Researcher: The target is a DUF2218 domain-containing protein from Alphaproteobacteria, with this sequence: MLKFSADVQTTSASKYLQQLCKHFAHKVTVDYTPEEARVQFPPGRCLMLADTETLRFHCQADNEKAMPVIKDIIERHLVKFAWREELTFQWVNEIPAEAEEILLSPAFMTAPESNDQKEGAGEQAH

The starting design is a 66-residue minibinder: PPLDFAGMTEDEVIRTVDERGLGYKVVAAYYRFAKKEEKNASPEDQRRYRELAEIYLVLMEKFFDQ

In silico complex, binder last:
Amino acid sequence: MLKFSADVQTTSASKYLQQLCKHFAHKVTVDYTPEEARVQFPPGRCLMLADTETLRFHCQADNEKAMPVIKDIIERHLVKFAWREELTFQWVNEIPAEAEEILLSPAFMTAPESNDQKEGAGEQAH
Amino acid sequence: PPLDFAGMTEDEVIRTVDERGLGYKVVAAYYRFAKKEEKNASPEDQRRYRELAEIYLVLMEKFFDQ
Repeated sequence: MLKFSADVQTTSASKYLQQLCKHFAHKVTVDYTPEEARVQFPPGRCLMLADTETLRFHCQADNEKAMPVIKDIIERHLVKFAWREELTFQWVNEIPAEAEEILLSPAFMTAPESNDQKEGAGEQAH
Repeated sequence: PPLDFAGMTEDEVIRTVDERGLGYKVVAAYYRFAKKEEKNASPEDQRRYRELAEIYLVLMEKFFDQ
């Protein structure tokens, strides 16, 4: 299991997060809000976090062969949606502790359902 | 069980998937199956399942947008 992160500087972080999630949801399980997304790829996972200046990616991959596959899917789609600006990916092989706890949680895709209108939107479907 | 592509080149595998109309979700299921079997296999069979899973990774990446 490999863990990796990138911070992408953009004032359109939430817009891109939602475009990525809408597109990925055709093929994989995605739960998202304008500020947070949880994506379950077959070979790994991605947590996306958007604030006013940064789109952050925190990922786990099954192995060293899966990692470039996940990076490629994220990068080529973000570059496509961000056609008006030059974005830079600088991947590092570590994840902040708070993000790691979320990313590796057994409840990653089963986050609490929508009674809390902010975070925890989703179903406890097991 | 997923298709076994042993002895095939990467191009031959891609062609077979395309000709049979296999989609991303089918290849993703094949990947998950191979990873499950790898976990439980003997050392020799683990290498075989790992190699199959690597083929499915390439296919998933290539067919993600189909």

Where do they meet?

Modeller: All structures and outcomes here are computed predictions, with no binding measurements behind them. On the target, the site includes H23, F24, K27 and V28, the strand residue F41, the loop prolines P42 and P43, and a largely helical stretch from D62 to H77.

The binder's second helix lays Y24, A28 and Y31 against target P42, and Y31 hydrogen-bonds to target D62. Its third helix contributes E54, L57, M60, E61 and F64, followed by polar contacts from D65 and Q66 in the tail. This design is the initial template, meaning the best design so far, from which each mutant is made.

Researcher: What does F64I do, at the end of the binder's third helix?

Modeller: It is predicted to impair binding severely. F64 lies among target F24, K27, I73 and H77, with a backbone hydrogen bond to K27. The mutant has no reliable bound arrangement. Isoleucine is also hydrophobic, but its shorter, branched shape probably fills this space less well than a flat ring.

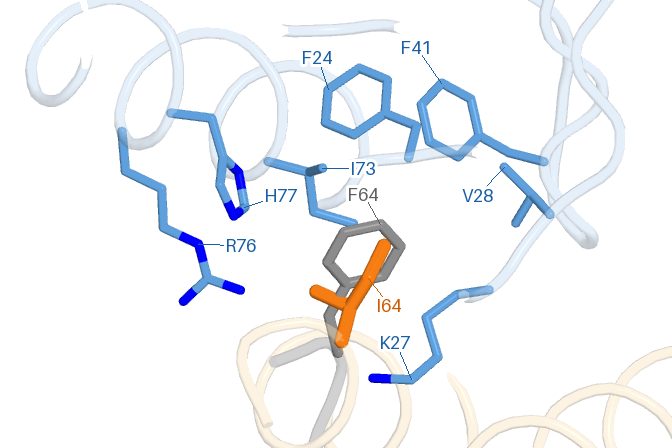
F64I overlaid on the template's pose near target F24, K27, I73 and H77, with the old side chain gray, the new one orange and target residues blue. Here and below, any dashes link polar atoms that lie close in one sampled model; some don't hold up in repeat predictions, and the text doesn't count them.

Researcher: And F64I together with E37K?

Modeller: Again, predicted binding is greatly diminished. Binder E37, in the second helix, has no lasting contact with the target. Reversing its charge does not make up for losing the ring at 64, and the binder's placement remains uncertain.

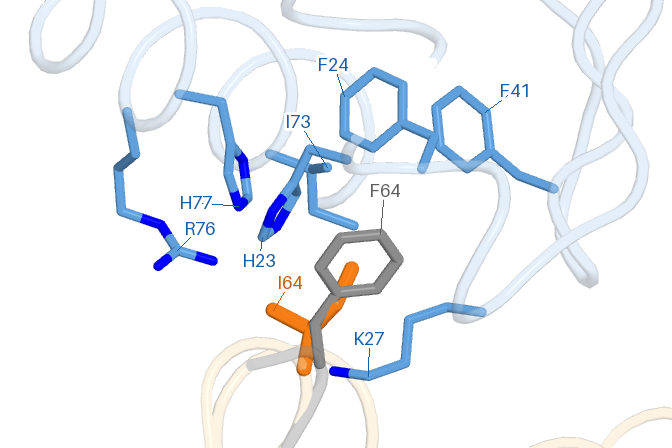
F64I in the E37K double mutant, with target H23, F24, K27, I73 and H77.

Researcher: What about Y24R with R32F, both in the second helix?

Modeller: The pair is predicted to impair binding heavily. Binder Y24 rests against target K27, V28 and P42, while R32 only grazes P42. An arginine at 24 would remove an aromatic surface and put positive charge near target K27. That is a plausible cause, but no dependable complex emerges and neither mutation is isolated.

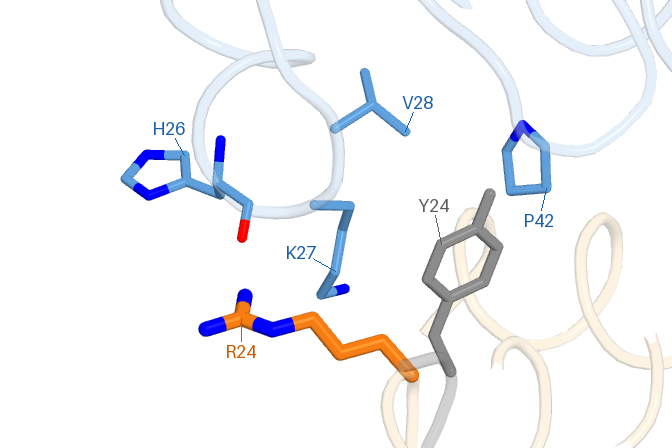
Y24R overlaid on the template's pose, beside target H26, K27, V28 and P42.

Researcher: How does K25L fare, in the same helix?

Modeller: Predicted binding is essentially unchanged. The lysine brushes target H26 and K27, whereas leucine settles against K27, presumably along its hydrocarbon stem. The closer contact brings no clear benefit, so the template keeps K25.

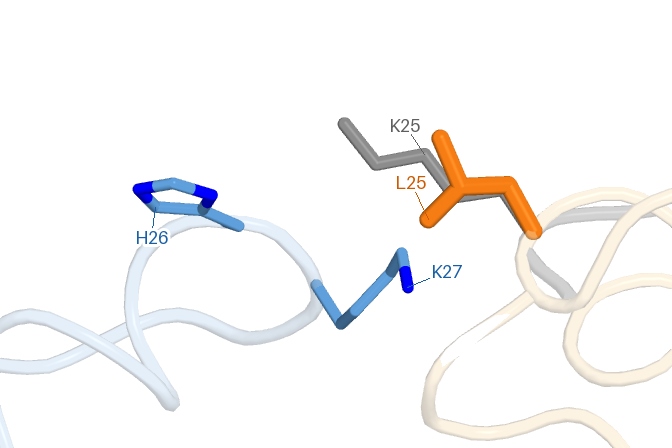
K25L beside target H26 and K27.

Researcher: What happens with Y31F and L57N?

Modeller: Together they are predicted to diminish binding sharply, and the mutant cannot be placed with confidence. Binder Y31 covers target P42 and P43, and phenylalanine lacks the hydroxyl for its hydrogen bond to D62. Binder L57 fits against target P43, K65 and A66, a largely nonpolar contact that asparagine should suit poorly. Either loss, or both, could be responsible.

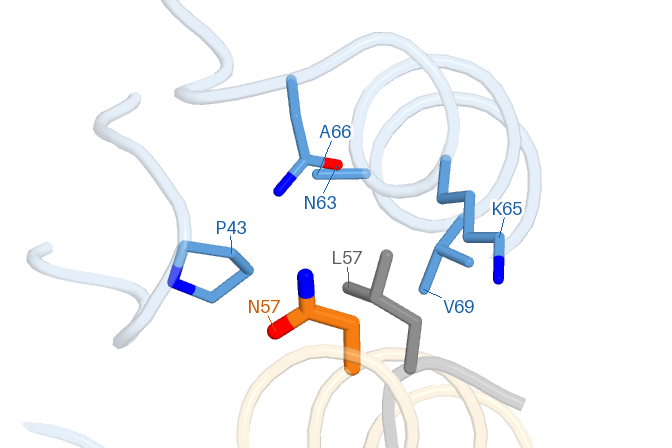
L57N with target P43, N63, K65, A66 and V69.

Researcher: What does F64Q give?

Modeller: A large predicted impairment of binding, with no well-defined complex. Glutamine puts a flexible, polar amide where the ring meets target F24 and I73, which probably gives up valuable hydrophobic packing.

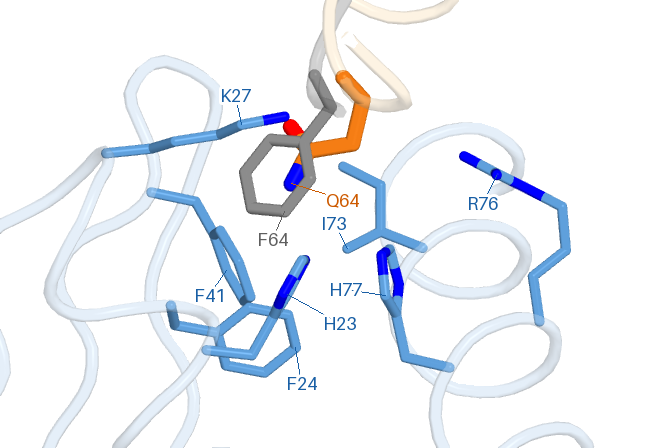
F64Q among target F24, K27, F41, I73 and H77.

Researcher: And E61F, in the third helix?

Modeller: It is predicted to impair binding. Binder E61 touches target V69 and D72, close to the latter's negative charge, and has a backbone hydrogen bond to R76. Phenylalanine keeps those contacts, removes the like-charge pairing and also leans on R76, while binder F64 gains contact with target F41. However, binder Y31 loses its hydrogen bond to target D62. The bulky ring may shift the binder enough to outweigh the local gains.

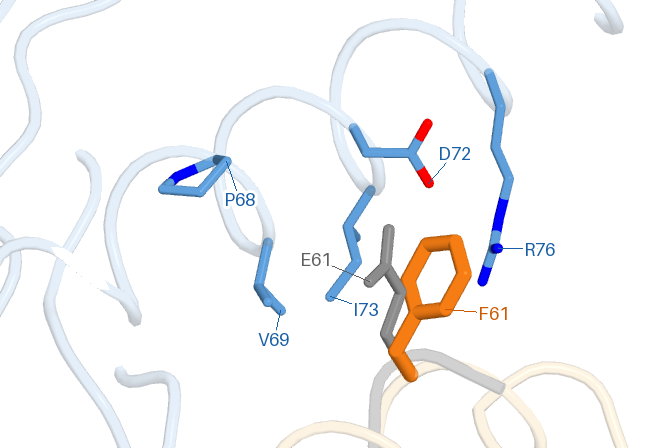
E61F beside target P68, V69, D72, I73 and R76.

Researcher: What about R32L combined with F64I?

Modeller: Binding is predicted to diminish steeply, and the bound position is unresolved. Binder R32 has only a glancing contact with target P42. F64I alone does similar damage, so the lost ring could account for it, and little can be learned about R32L.

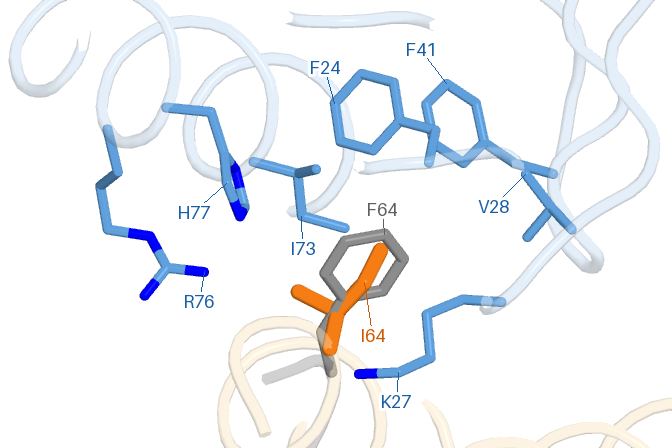
F64I in the R32L double mutant, with target F24, K27, F41, I73 and H77.

Researcher: What does F63K do, in the third helix?

Modeller: It is predicted to improve binding, and this mutant becomes the template. Both phenylalanine and lysine merely skim target K27, so the contacts do not explain the gain. A charged side chain may simply suit a position outside the interface core.

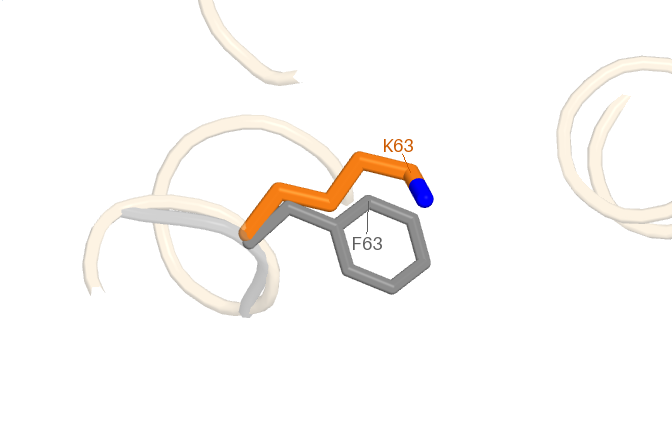
F63K, with no target residue near enough to be drawn.

Researcher: How about Y24F with K62E?

Modeller: This pair is predicted to boost binding, and both join F63K in the template. Binder F24 meets target K27, V28 and P42 just as the tyrosine does, suggesting that the hydroxyl is dispensable. Position 62, in the third helix, has no persistent target contact with either charge. The contacts offer no clear reason for the gain, and neither mutation can be credited alone.

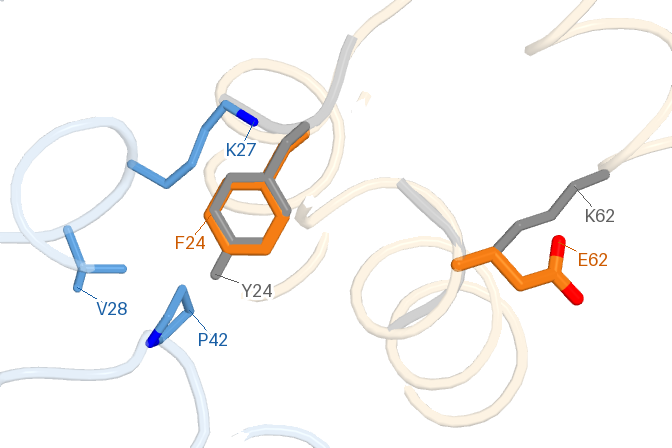
Y24F and K62E, with target K27, V28 and P42.

Researcher: What is the effect of M60Y?

Modeller: It is predicted to impair binding drastically. Binder M60 reaches from the third helix to target P42, and with tyrosine there is no trustworthy bound structure. A rigid, hydroxyl-bearing ring may not fit where the flexible methionine does.

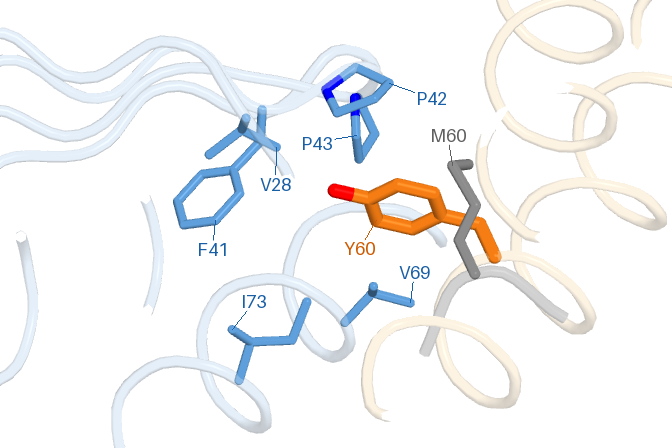
M60Y near target V28, F41, P42, P43, V69 and I73.

Researcher: And E61S with F64I?

Modeller: Predicted binding diminishes. Serine gives up the contacts with target V69 and D72, including the like-charge pairing. It touches I73 instead and adds a hydrogen bond to R76 alongside the backbone one. In this template, binder F64 also reaches target F41. Isoleucine retains that contact and those with target F24, K27 and I73, but loses H77 and the backbone bond to K27. The hydrogen bonds from binder Y31 to target D62 and from binder D65 to target H23 also disappear, so the cost may be spread across the interface.

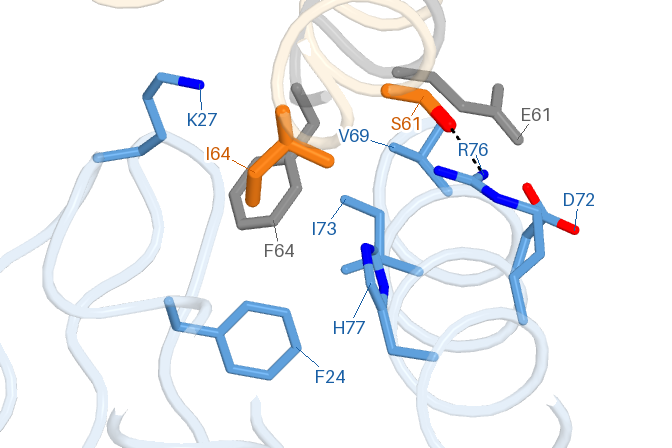
F64I and E61S with target F24, K27, V69, D72, I73, R76 and H77.

Researcher: What comes of K35V with Q46R?

Modeller: They leave predicted binding about where it is, and neither is kept. Binder K35, in the second helix, lightly touches target D62 and N63, and valine loses that apparently expendable contact. Position 46, in the third helix, makes no regular contact as glutamine or arginine.

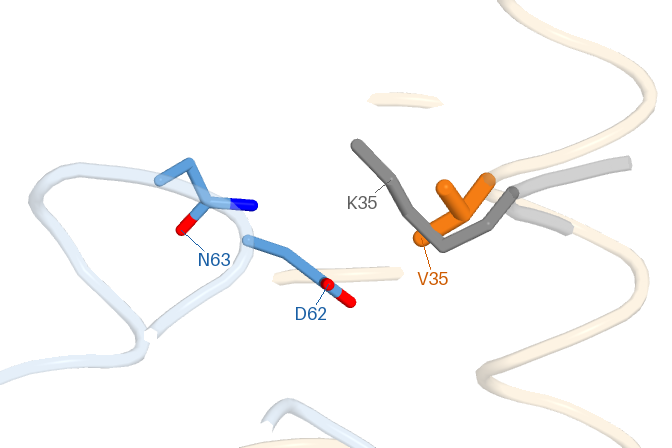
K35V near target D62 and N63.

Researcher: How does M60L compare with the template?

Modeller: Binding is predicted to be much the same, so M60 stays. Leucine preserves the contact with target P42. Elsewhere, binder K63 gains a backbone hydrogen bond to target K27, and binder D65 no longer rests against target H77. Taken with M60Y, this suggests that position 60 suits a medium-sized, nonaromatic hydrophobic residue.

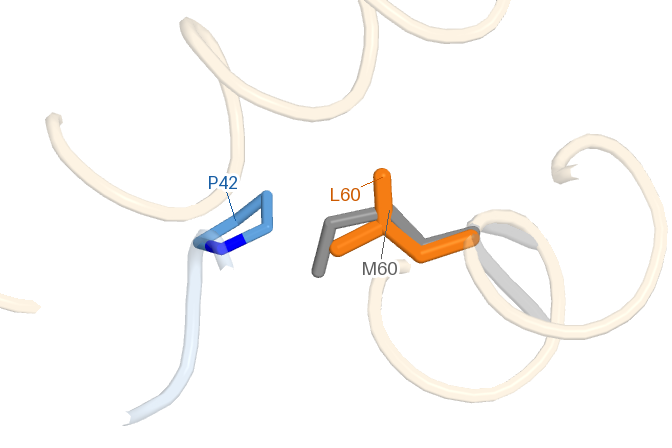
M60L beside target P42, with the template overlaid on the mutant's pose.

Researcher: What does F64Q do on the current template?

Modeller: It is predicted to diminish binding severely here too, leaving no convincing complex. The mutations adopted so far apparently cannot compensate for a polar amide among target F24, F41 and I73.

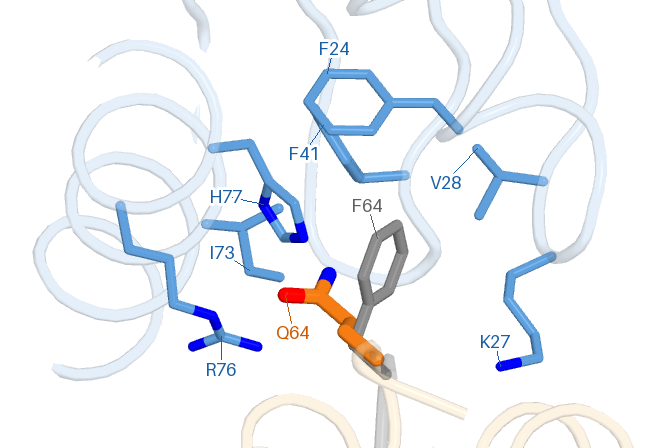
F64Q overlaid on the template's pose, among target F24, K27, F41, I73 and H77.

Researcher: And F64I by itself on this template?

Modeller: It is predicted to impair binding, though less heavily than in the starting design. The binder stays docked, with I64 against target F24, K27 and I73 and the backbone bond to K27 intact. The contacts with target F41 and H77 are lost, consistent with isoleucine being too short to span the pocket.

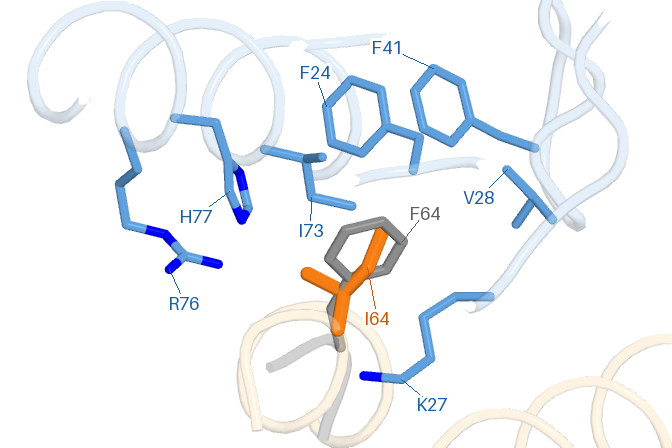
F64I with target F24, K27, V28, F41, I73 and H77.

Researcher: What about E54R, earlier in the third helix?

Modeller: It is predicted to make little difference to binding, and the template retains E54. Both glutamate and arginine lie against target K65. Since reversing the charge beside this lysine has no clear cost, the contact probably depends more on the side chains' hydrocarbon stems than on electrostatic attraction.

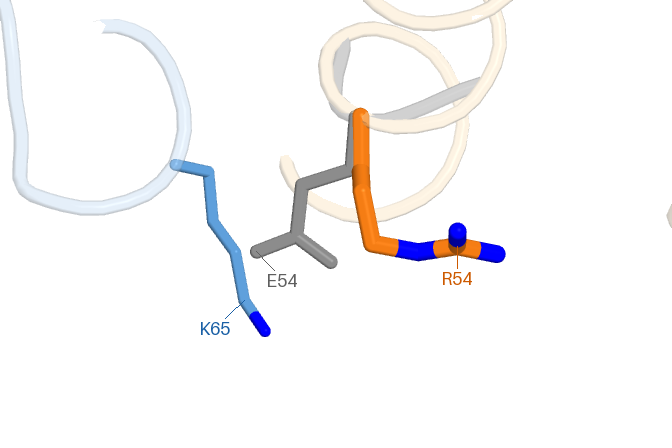
E54R beside target K65.

Researcher: What if K36R accompanies F64I?

Modeller: That mutant is predicted to diminish binding. Position 36, in the second helix, has no stable target contact before or after. Binder I64 again misses target F41 and H77, and here the backbone bond to K27 goes too. Every docked F64I mutant loses the contact between position 64 and target H77, which suggests that reaching this histidine is part of the ring's value.

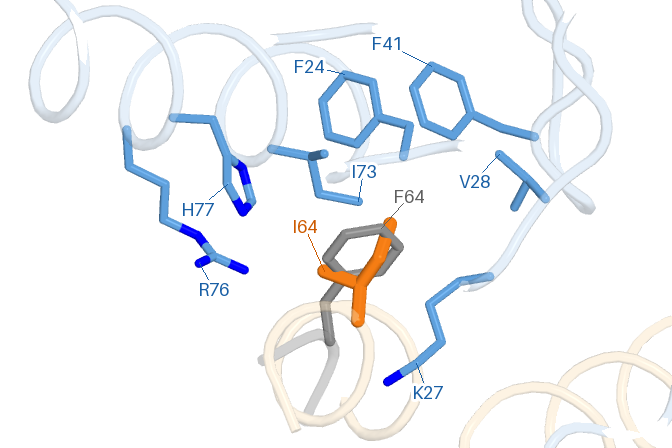
F64I in the K36R double mutant, with target F24, K27, F41, I73 and H77.

Researcher: How does R32E fare?

Modeller: Predicted binding holds about level, so R32 stays. Either side chain only grazes target P42. Binder K35 gains a salt bridge with target D62, but it brings no evident advantage. Position 32 appears peripheral enough to accept either charge.

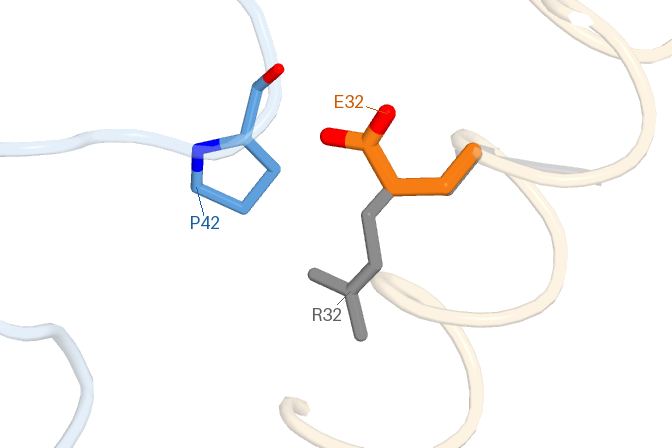
R32E near target P42.

Researcher: Which design is best overall?

Modeller: The template carrying Y24F, K62E and F63K: PPLDFAGMTEDEVIRTVDERGLGFKVVAAYYRFAKKEEKNASPEDQRRYRELAEIYLVLMEEKFDQ

Together, these mutations are predicted to improve binding greatly over the starting design, and the interface is modelled with confidence. The original contacts persist, while binder K25 now rests against target K27 and binder F64 reaches target F41.

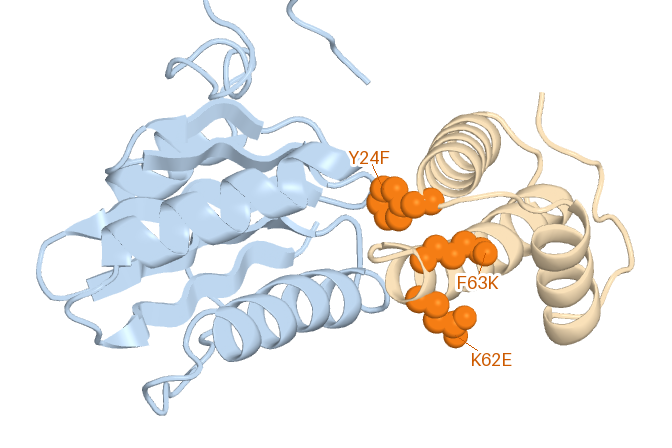
The whole final complex, with the target pale blue, the binder pale orange and the side chains changed by Y24F, K62E and F63K as orange spheres.

Researcher: What does this target want from a binder?

Modeller: The predictions most clearly favor phenylalanine at binder position 64, spanning the pocket formed by target F24, K27, F41, I73 and H77. Around the target prolines P42 and P43, they favor a largely hydrophobic binder surface: an aromatic ring at 24, methionine or leucine at 60, and Y31 and L57, with the Y31 hydroxyl reaching target D62. The evidence for 24, 31 and 57 comes only from double mutants. Binder A28 against target P42, and binder D65 with its bonds to target H23, R76 and H77, also belong to the modelled interface, though no mutant tests them.

The predictions argue against isoleucine or glutamine at binder position 64, tyrosine at 60 and probably arginine at 24. At 61, glutamate is favored over phenylalanine despite the nearby target D72. Binder positions 25, 32, 35 and 54 tolerate some change without benefit, while lysine is preferred to phenylalanine at 63, on the edge of the interface.